# A nanobody on the strands of a Salmonella repeat protein

The surface this nanobody covers is a row of strands bearing hydrophobic side chains, bordered by loops with charged residues. It belongs to a leucine-rich repeat domain-containing protein from Salmonella enterica.

Target: MFDLIKHLNENDIEHTVSDLGNITVTGNLDLRHVSGVDALPDNLTVVGALNLSYTSITNLPDNLTFSSLDLRDTSITNLPDNLTVGEVVFLSRSSTITIPDNFSGTTVFLDA

Starting nanobody: QVQLQESGGGSVQAGGSLRLSCVASGSISRIYQMDWYRQAPGKQRELVAGITRRGRTLYGDFVKGRFTISRDNAKNTVYLQMDSLKPEDTAVYYCAAVVIGEGRPLRPYWGHGTQVTVSS

Here is the predicted structure of the unmutated complex.
């Protein structure tokens, strides 16, 4: 299972951890080239851009917050209905991902 | 750092045609893809058409061959030719540019939109 805290510490990625153990990454979080990214913790906040493209992740965590999210070339099939979206989710043109009715962001399709 | 200006919107009878234009200016060398989106009142913004720098196109499912996206690289302009217009096509149409930089996140830029109204 992917250890996000270990990754953040080893790469000097600025973050805070609340008393309840919730992680906030204060800038961008680029996981595209990171092996073994199969899950992320619930209640994760990424203030900037979260890049999950080309990862093995199959489910997004509950209560995920981000400005932008890159999901190109992942096995995600559904966006949870409890996302906090600042701007945009990027998807592959071929994506069949189910978008919830209450989705507040914009989806942008890219031809990889 | 990228500015987009749409033009060509207006009112037309059902079955008619319009041609939208979007001119990009500013830091345009890093634009990977330019798109048209639309938003009708009470609806989510949806993809109409997109074109990459290499000329690959994509279309929203509702287009069904009625619209054609094209580009003029010398003018930094993309066009949306809209034929066989229906009242359901009434919306504000937005130009978008997706910028890619080495080591930087993807970033969309949006125009201010141009109104298209199709009367029955």
């Amino acid at each position: 299972m992917f250890d996000l805290i270990k990754h953040l510490n080893e790469n000097d990625i600025e973050h805070t951890v609340s008393d309840l153990g919730n992680i906030t990454v204060t800038g961008n979080l680029d996981l595209r080239h990171v092996s073994g990214v199969d899950a992320l913790p619930d209640n994760l906040t990424v203030v900037g851009a979260l890049n999950l493209s080309y990862t093995s992740i199959t489910n997004l965590p509950d209560n995920l917050t981000f400005s932008s999210l890159d999901l190109r070339d992942t096995s995600i099939t559904n966006l949870p209905d409890n996302l906090t979206v600042g701007e945009v989710v990027f998807l592959s043109r071929s994506s069949t991902i189910t978008i919830p009715d209450n989705f507040s962001g914009t989806t942008v399709f890219l031809d990889a | 750092q990228v500015q987009l200006q749409e033009s060509g919107g207006g009112s037309v009878q059902a079955g008619g045609s319009l041609r939208l234009s979007c001119v990009a200016s500013g830091s345009i060398s890093r634009i990977y893809q330019m798109d048209w989106y639309r938003q009708a009142p009470g609806k989510q913004r949806e993809l109409v058409a997109g074109i990459t720098r290499r000329g690959r196109t994509l279309y929203g499912d509702f287009v069904k061959g009625r619209f054609t996206i094209s580009r003029d690289n010398a003018k930094n302009t993309v066009y949306l030719q809209m034929d066989s217009l229906k009242p359901e096509d009434t919306a504000v149409y937005y130009c978008a540019a997706v910028v890619i930089g080495e080591g930087r996140p993807l970033r969309p830029y949006w125009g201010h939109g141009t109104q298209v109204t199709v009367s029955s």

All structures and outcomes here come from computer prediction, with nothing measured. Numbering runs sequentially along each chain, without an antibody scheme. Each variant is built on, and compared with, the working design, the best so far.

## The strand face and its edge

Problem: The binder's Val98, in CDR3, rests on target Leu110. What does proline do in its place?

Solution: The variant ranks lower, with no reliable pose. Proline may distort the backbone leading into CDR3.

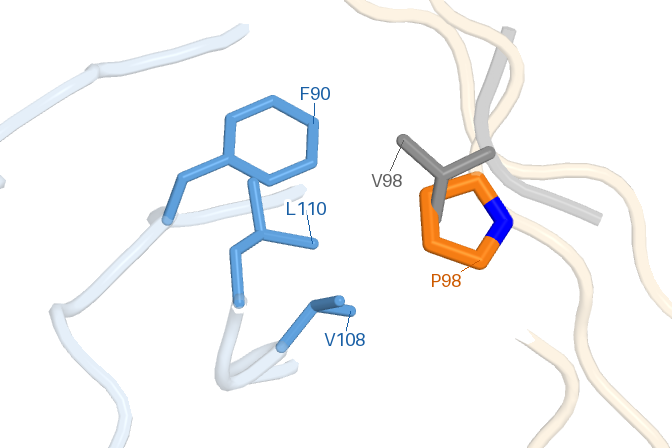
Proline in place of Val98 beside target Phe90, Val108 and Leu110, with the old side chain gray, the new orange and the target blue. Dashes in these pictures mark polar contacts in a single prediction; the text follows the consensus of the predictions, so the two can differ.

Problem: Tyr32 hydrogen-bonds to the backbone of target Asp111, and Leu58 lies against target Arg93. What about phenylalanine in place of Tyr32 and isoleucine in place of Leu58?

Solution: Predicted affinity holds steady. Phe32 packs against target Leu110 and Asp111, and Ile58 still meets Arg93, so tyrosine's hydrogen bond looks dispensable.

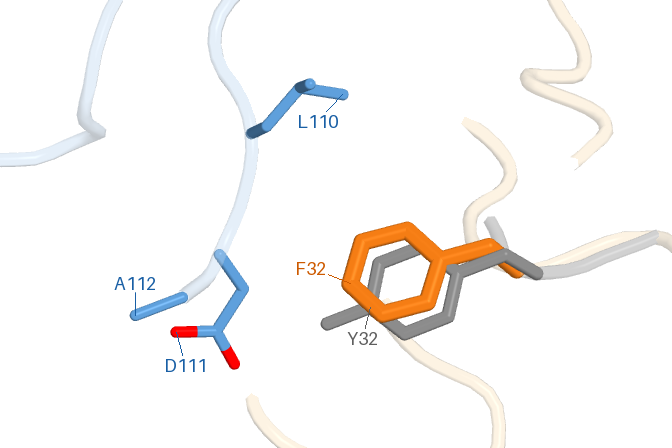
Phenylalanine in place of Tyr32, near target Leu110, Asp111 and Ala112.

## CDR3 over the strands

Problem: Arg107 only grazes target Phe90. What happens with glycine there?

Solution: Computed binding goes up sharply, and this becomes the working design. Gly107 itself touches little, but its neighbors shift. Pro105 leaves target Ala49 for Arg72 and Phe90, Leu106 lets go of Phe90, and Gly103's backbone hydrogen-bonds to target Arg32. Glycine's flexibility probably lets the loop settle differently.

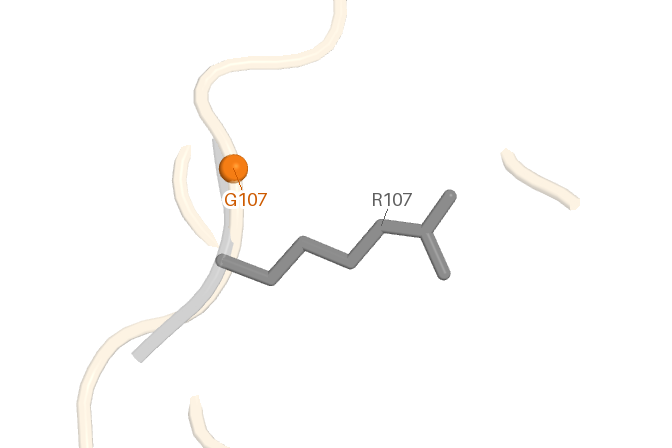
Glycine in place of Arg107, with no target residue close enough to draw.

Problem: Gly103 now bonds to target Arg32, and Pro108 sits on target Val88 and Val108. How do isoleucine in place of Gly103 and aspartate in place of Pro108 fare?

Solution: The variant ranks far lower and has no dependable pose. Isoleucine may restrict the loop, and aspartate may put charge on a hydrophobic patch, but their effects cannot be separated.

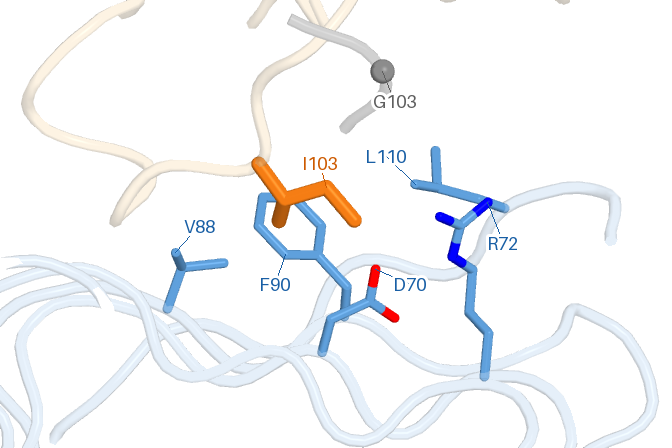
Isoleucine in place of Gly103, overlaid on the earlier pose near target Asp70, Arg72 and Phe90.

Problem: Pro105 nestles among target Asp70, Arg72, Phe90 and Leu110. What does tyrosine do there?

Solution: Predicted affinity falls. Tyrosine keeps these partners except Asp70, but Gly103 loses its hydrogen bond and Gln33 leaves target Leu110. The larger ring probably disturbs the loop's fit.

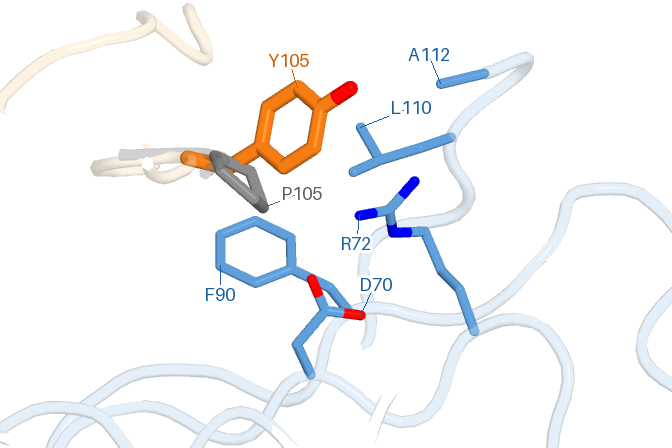
Tyrosine in place of Pro105, among target Asp70, Arg72, Phe90 and Leu110.

## The charged borders

Problem: In CDR1, Tyr32 now leans on target Leu110. What about lysine in its place?

Solution: Computed binding goes up, and Lys32 is carried forward. It still meets Leu110, while Arg56 gains contact with target Arg93. Nearby target Asp111 may favor a positive charge, but lysine also approaches target Arg72, so the contacts do not fully explain the gain.

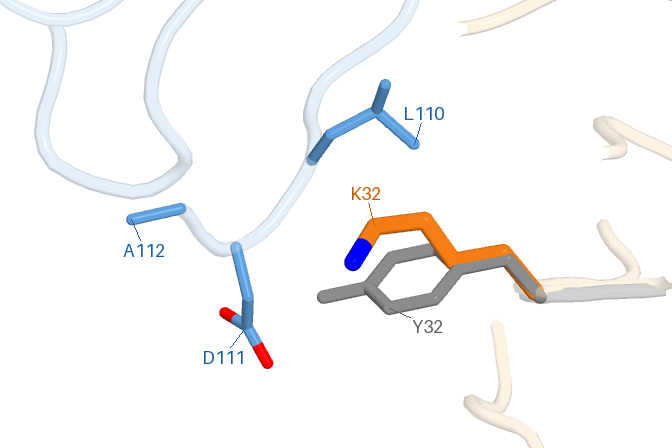
Lysine in place of Tyr32, near target Leu110, Asp111 and Ala112.

Problem: Gly103 reaches target Arg32 through its backbone. What follows from glutamate in its place?

Solution: The variant ranks lower. The hydrogen bond disappears and glutamate lands near target Asp30, which probably repels it.

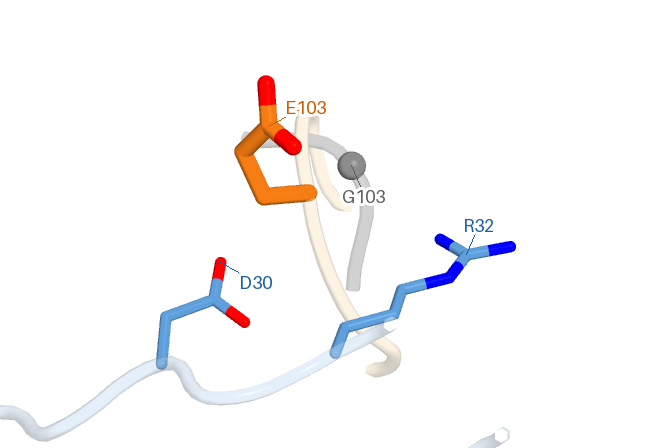
Glutamate in place of Gly103, near target Asp30 and Arg32.

Problem: Arg54, in CDR2, has no lasting contact with the target. Does glycine there matter?

Solution: Computed binding is about the same, and Arg54 stays. Glycine makes no steady contact either, suggesting this side chain contributes little.

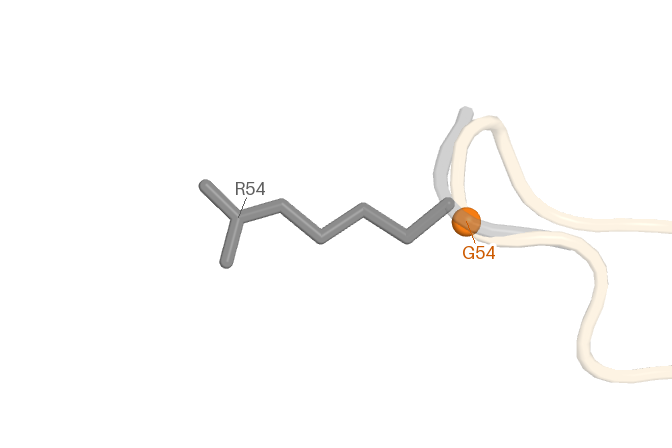
Glycine in place of Arg54, with no target residue within drawing range.

Problem: Thr52 just brushes target Asp111. How does lysine compare?

Solution: Predicted affinity falls. Lysine only skims target Arg93, Asp111 and Ala112, forming no salt bridge, and Arg56 loses its packing on Arg93. A long, positive side chain may crowd this corner.

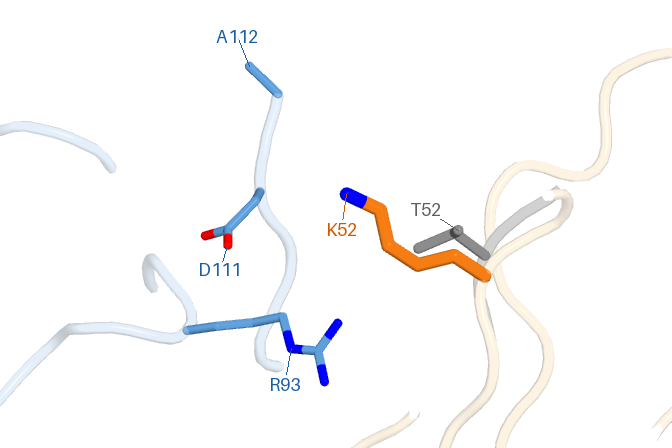
Lysine in place of Thr52, near target Arg93, Asp111 and Ala112.

## Around target Phe109

Problem: Asp35 lightly touches target Val108. What does the longer glutamate do?

Solution: Computed binding goes down. Lys32 gains a hydrogen bond to target Asp111's backbone, but Gln44 loses one to target Asp101's. Glu35 brushes Val108 and Phe109, perhaps bringing its charge too near hydrophobic groups.

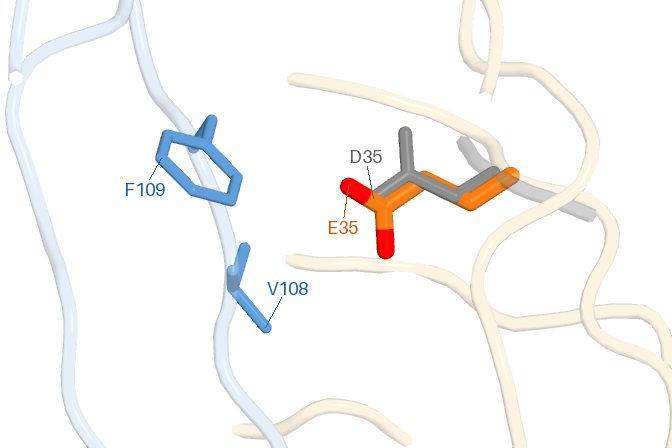
Glutamate in place of Asp35, beside target Val108 and Phe109.

Problem: Leu58 lies against target Arg93 and Phe109. What about tyrosine there?

Solution: The variant ranks level, so leucine remains. Tyr58 and Gln33 gain hydrogen bonds to Arg93, while the Phe109 contact goes, as do those of Arg56 and Thr57 with Arg93. Gains and losses seem to cancel.

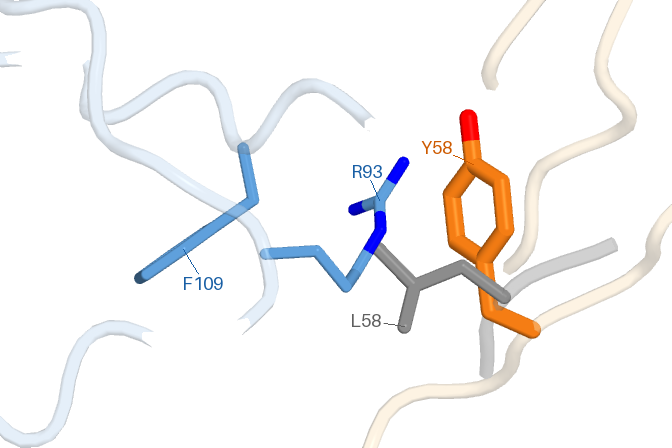
Tyrosine in place of Leu58, beside target Arg93 and Phe109.

## The CDR3 tip and base

Problem: Arg104 skims target Asn28, Ala49 and Asn51, while Pro105 packs against target Arg72, Phe90 and Leu110. What if glycine takes the place of both?

Solution: Predicted affinity falls steeply. Gly104's backbone bonds to target Ser68, but Gly105 merely grazes Ala49 and Ser68, and Pro108 leaves target Val108. Lost packing and a looser loop are plausible causes, though neither change is tested alone here.

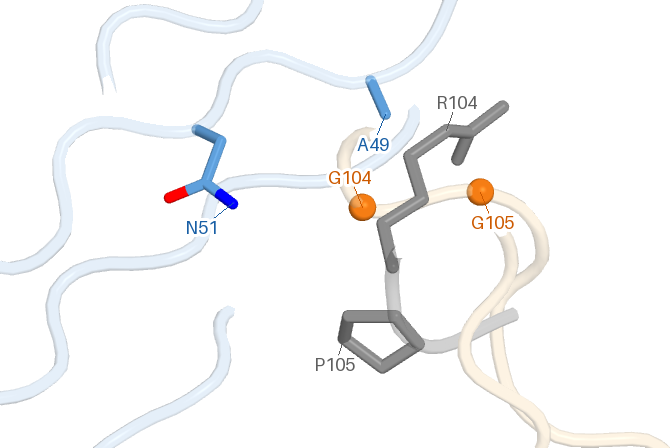
Glycines in place of Arg104 and Pro105, with the old binder overlaid on the new pose near target Ala49 and Asn51.

Problem: Asp35 sits at the edge of target Val108, and Val98 covers target Phe90 and Leu110. What about alanine in place of Asp35 with tyrosine in place of Val98?

Solution: The variant ranks far lower, and no convincing pose emerges. Tyrosine may be too bulky for this spot, but alanine could also be responsible.

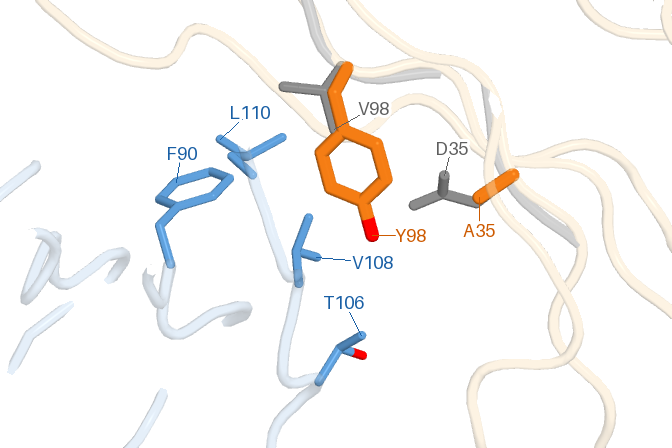
Tyrosine in place of Val98 and alanine in place of Asp35, overlaid on the earlier pose near target Phe90, Val108 and Leu110.

Problem: Arg104 has only light contact with target Asn28, Ala49 and Asn51. What does glutamate do in its place?

Solution: Computed binding goes down. Glu104 comes near target Asp30, and Lys32 slips off target Leu110. As at position 103, repulsion is the likely reason.

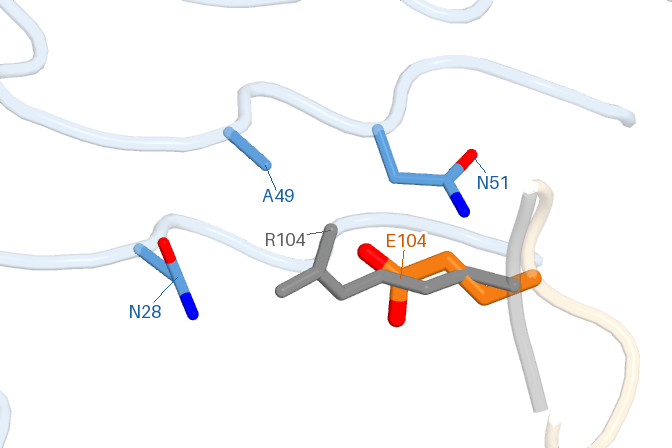
Glutamate in place of Arg104, near target Asn28, Ala49 and Asn51.

## Target Arg93, Asp111 and the surrounding loops

Problem: Thr52 grazes target Asp111, while Arg56 forms a salt bridge with it and presses against the like-charged target Arg93. What about serine in place of Thr52 and glycine in place of Arg56?

Solution: Predicted affinity rises, and both changes join the working design. Ser52 hydrogen-bonds to Asp111, and Gln33 and the Gly56 backbone bond to Arg93. Lys32 moves away from target Arg72 and takes over the salt bridge with Asp111. Relief of repulsion may help, though the credit belongs to the pair.

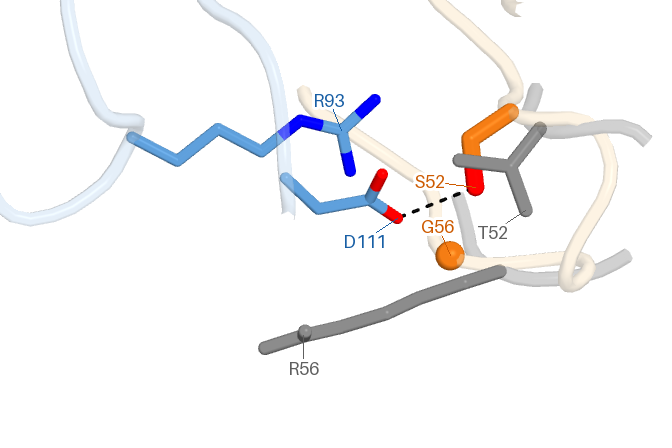
Serine in place of Thr52 and glycine in place of Arg56, beside target Arg93 and Asp111.

Problem: Met34 makes no steady target contact. How does threonine fare there?

Solution: Computed binding is essentially unchanged, and methionine stays. Thr34 also stays clear of the target, which may explain the tolerance, although Gln44 loses its bond to target Asp101.

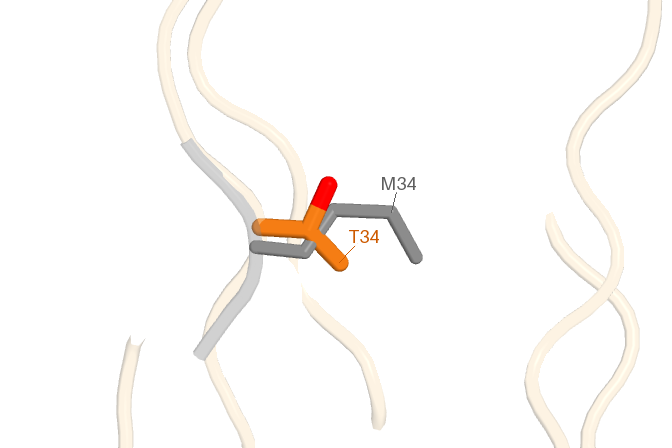
Threonine in place of Met34, with no target residue near enough to show.

Problem: Pro105 still sits against target Arg72, Phe90 and Leu110. What does glycine alone do there?

Solution: The variant ranks far lower. Gly105 holds no steady contact, and although Gly103 bonds to target Asn28, Lys32 loses its bonds to target Asp111 and Ala112. Proline's compact, rigid ring appears to support contacts well beyond its own.

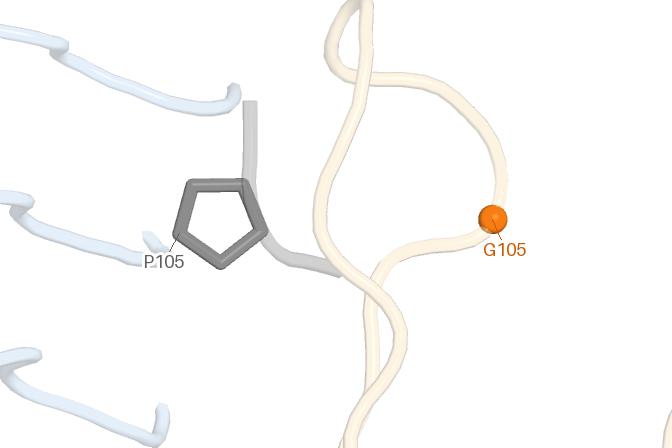
Glycine in place of Pro105, with the old binder overlaid on the new pose and no target residue in range.

Problem: Neither Met34 nor Glu102 steadily touches the target. What about threonine in place of Met34 with serine in place of Glu102?

Solution: Predicted affinity drops sharply. Neither new residue makes steady contact, and Lys32 again nears target Arg72. Since Thr34 alone is neutral, suspicion falls on Ser102 or the combination, but the contacts offer little explanation.

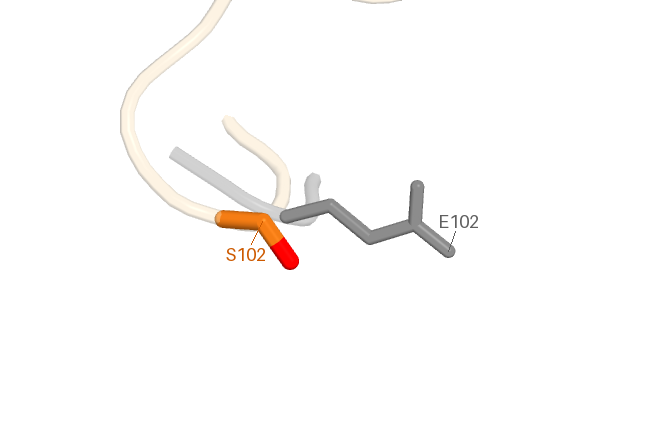
Serine in place of Glu102, with no target residue close enough to draw.

Problem: Arg54 now brushes target Asp111 and Ala112. What does isoleucine do there?

Solution: The variant ranks about the same and is not kept. Ile54 packs against Asp111, yet as with glycine, the choice of side chain seems to matter little.

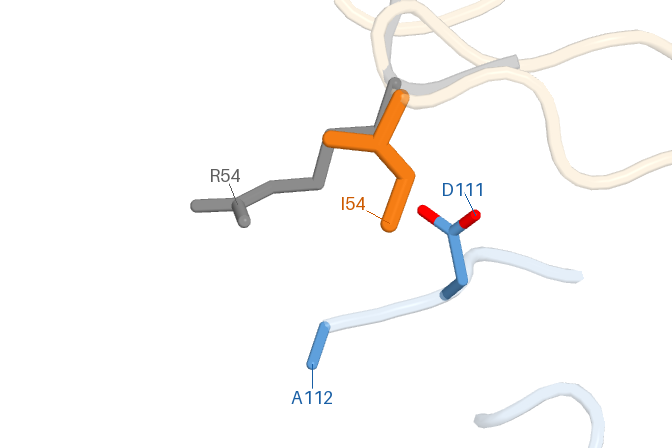
Isoleucine in place of Arg54, near target Asp111 and Ala112.

## What this target wants

The best design carries Lys32, Ser52, Gly56 and Gly107. It ranks far above the start, with a confidently predicted interface.

Final nanobody: QVQLQESGGGSVQAGGSLRLSCVASGSISRIKQMDWYRQAPGKQRELVAGISRRGGTLYGDFVKGRFTISRDNAKNTVYLQMDSLKPEDTAVYYCAAVVIGEGRPLGPYWGHGTQVTVSS

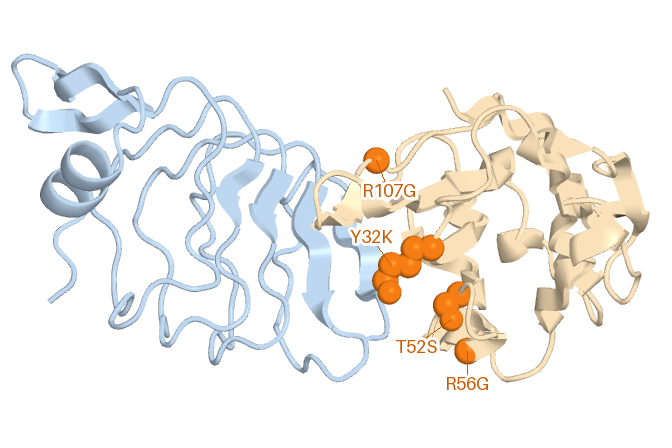
The final complex, with the target pale blue, the binder pale orange and the changed side chains as orange spheres.

The predictions favor compact, nonpolar side chains over the target's strands: Val98 and Pro105 on Phe90 and Leu110, and Pro108 on Val88 and Val108. Glycine at 107 seems to let CDR3 adopt this fit. The binder's Tyr37, Gln44 and Trp110, never varied, add framework contacts along the target's Asp101 to Thr107 stretch.

Around target Arg93 and Asp111, the predictions favor lysine at 32 for a salt bridge, with small residues at 52 and 56 together, and Gln33 supplying hydrogen bonds. Positions 54 and 58 tolerate the alternatives tried.

The predictions argue against negative charge at 103 or 104 near target Asp30, longer charged side chains at 35 or 52, proline at 98, and tyrosine or glycine at 105. Glu102 is best left in place, even though it has no steady contact with the target.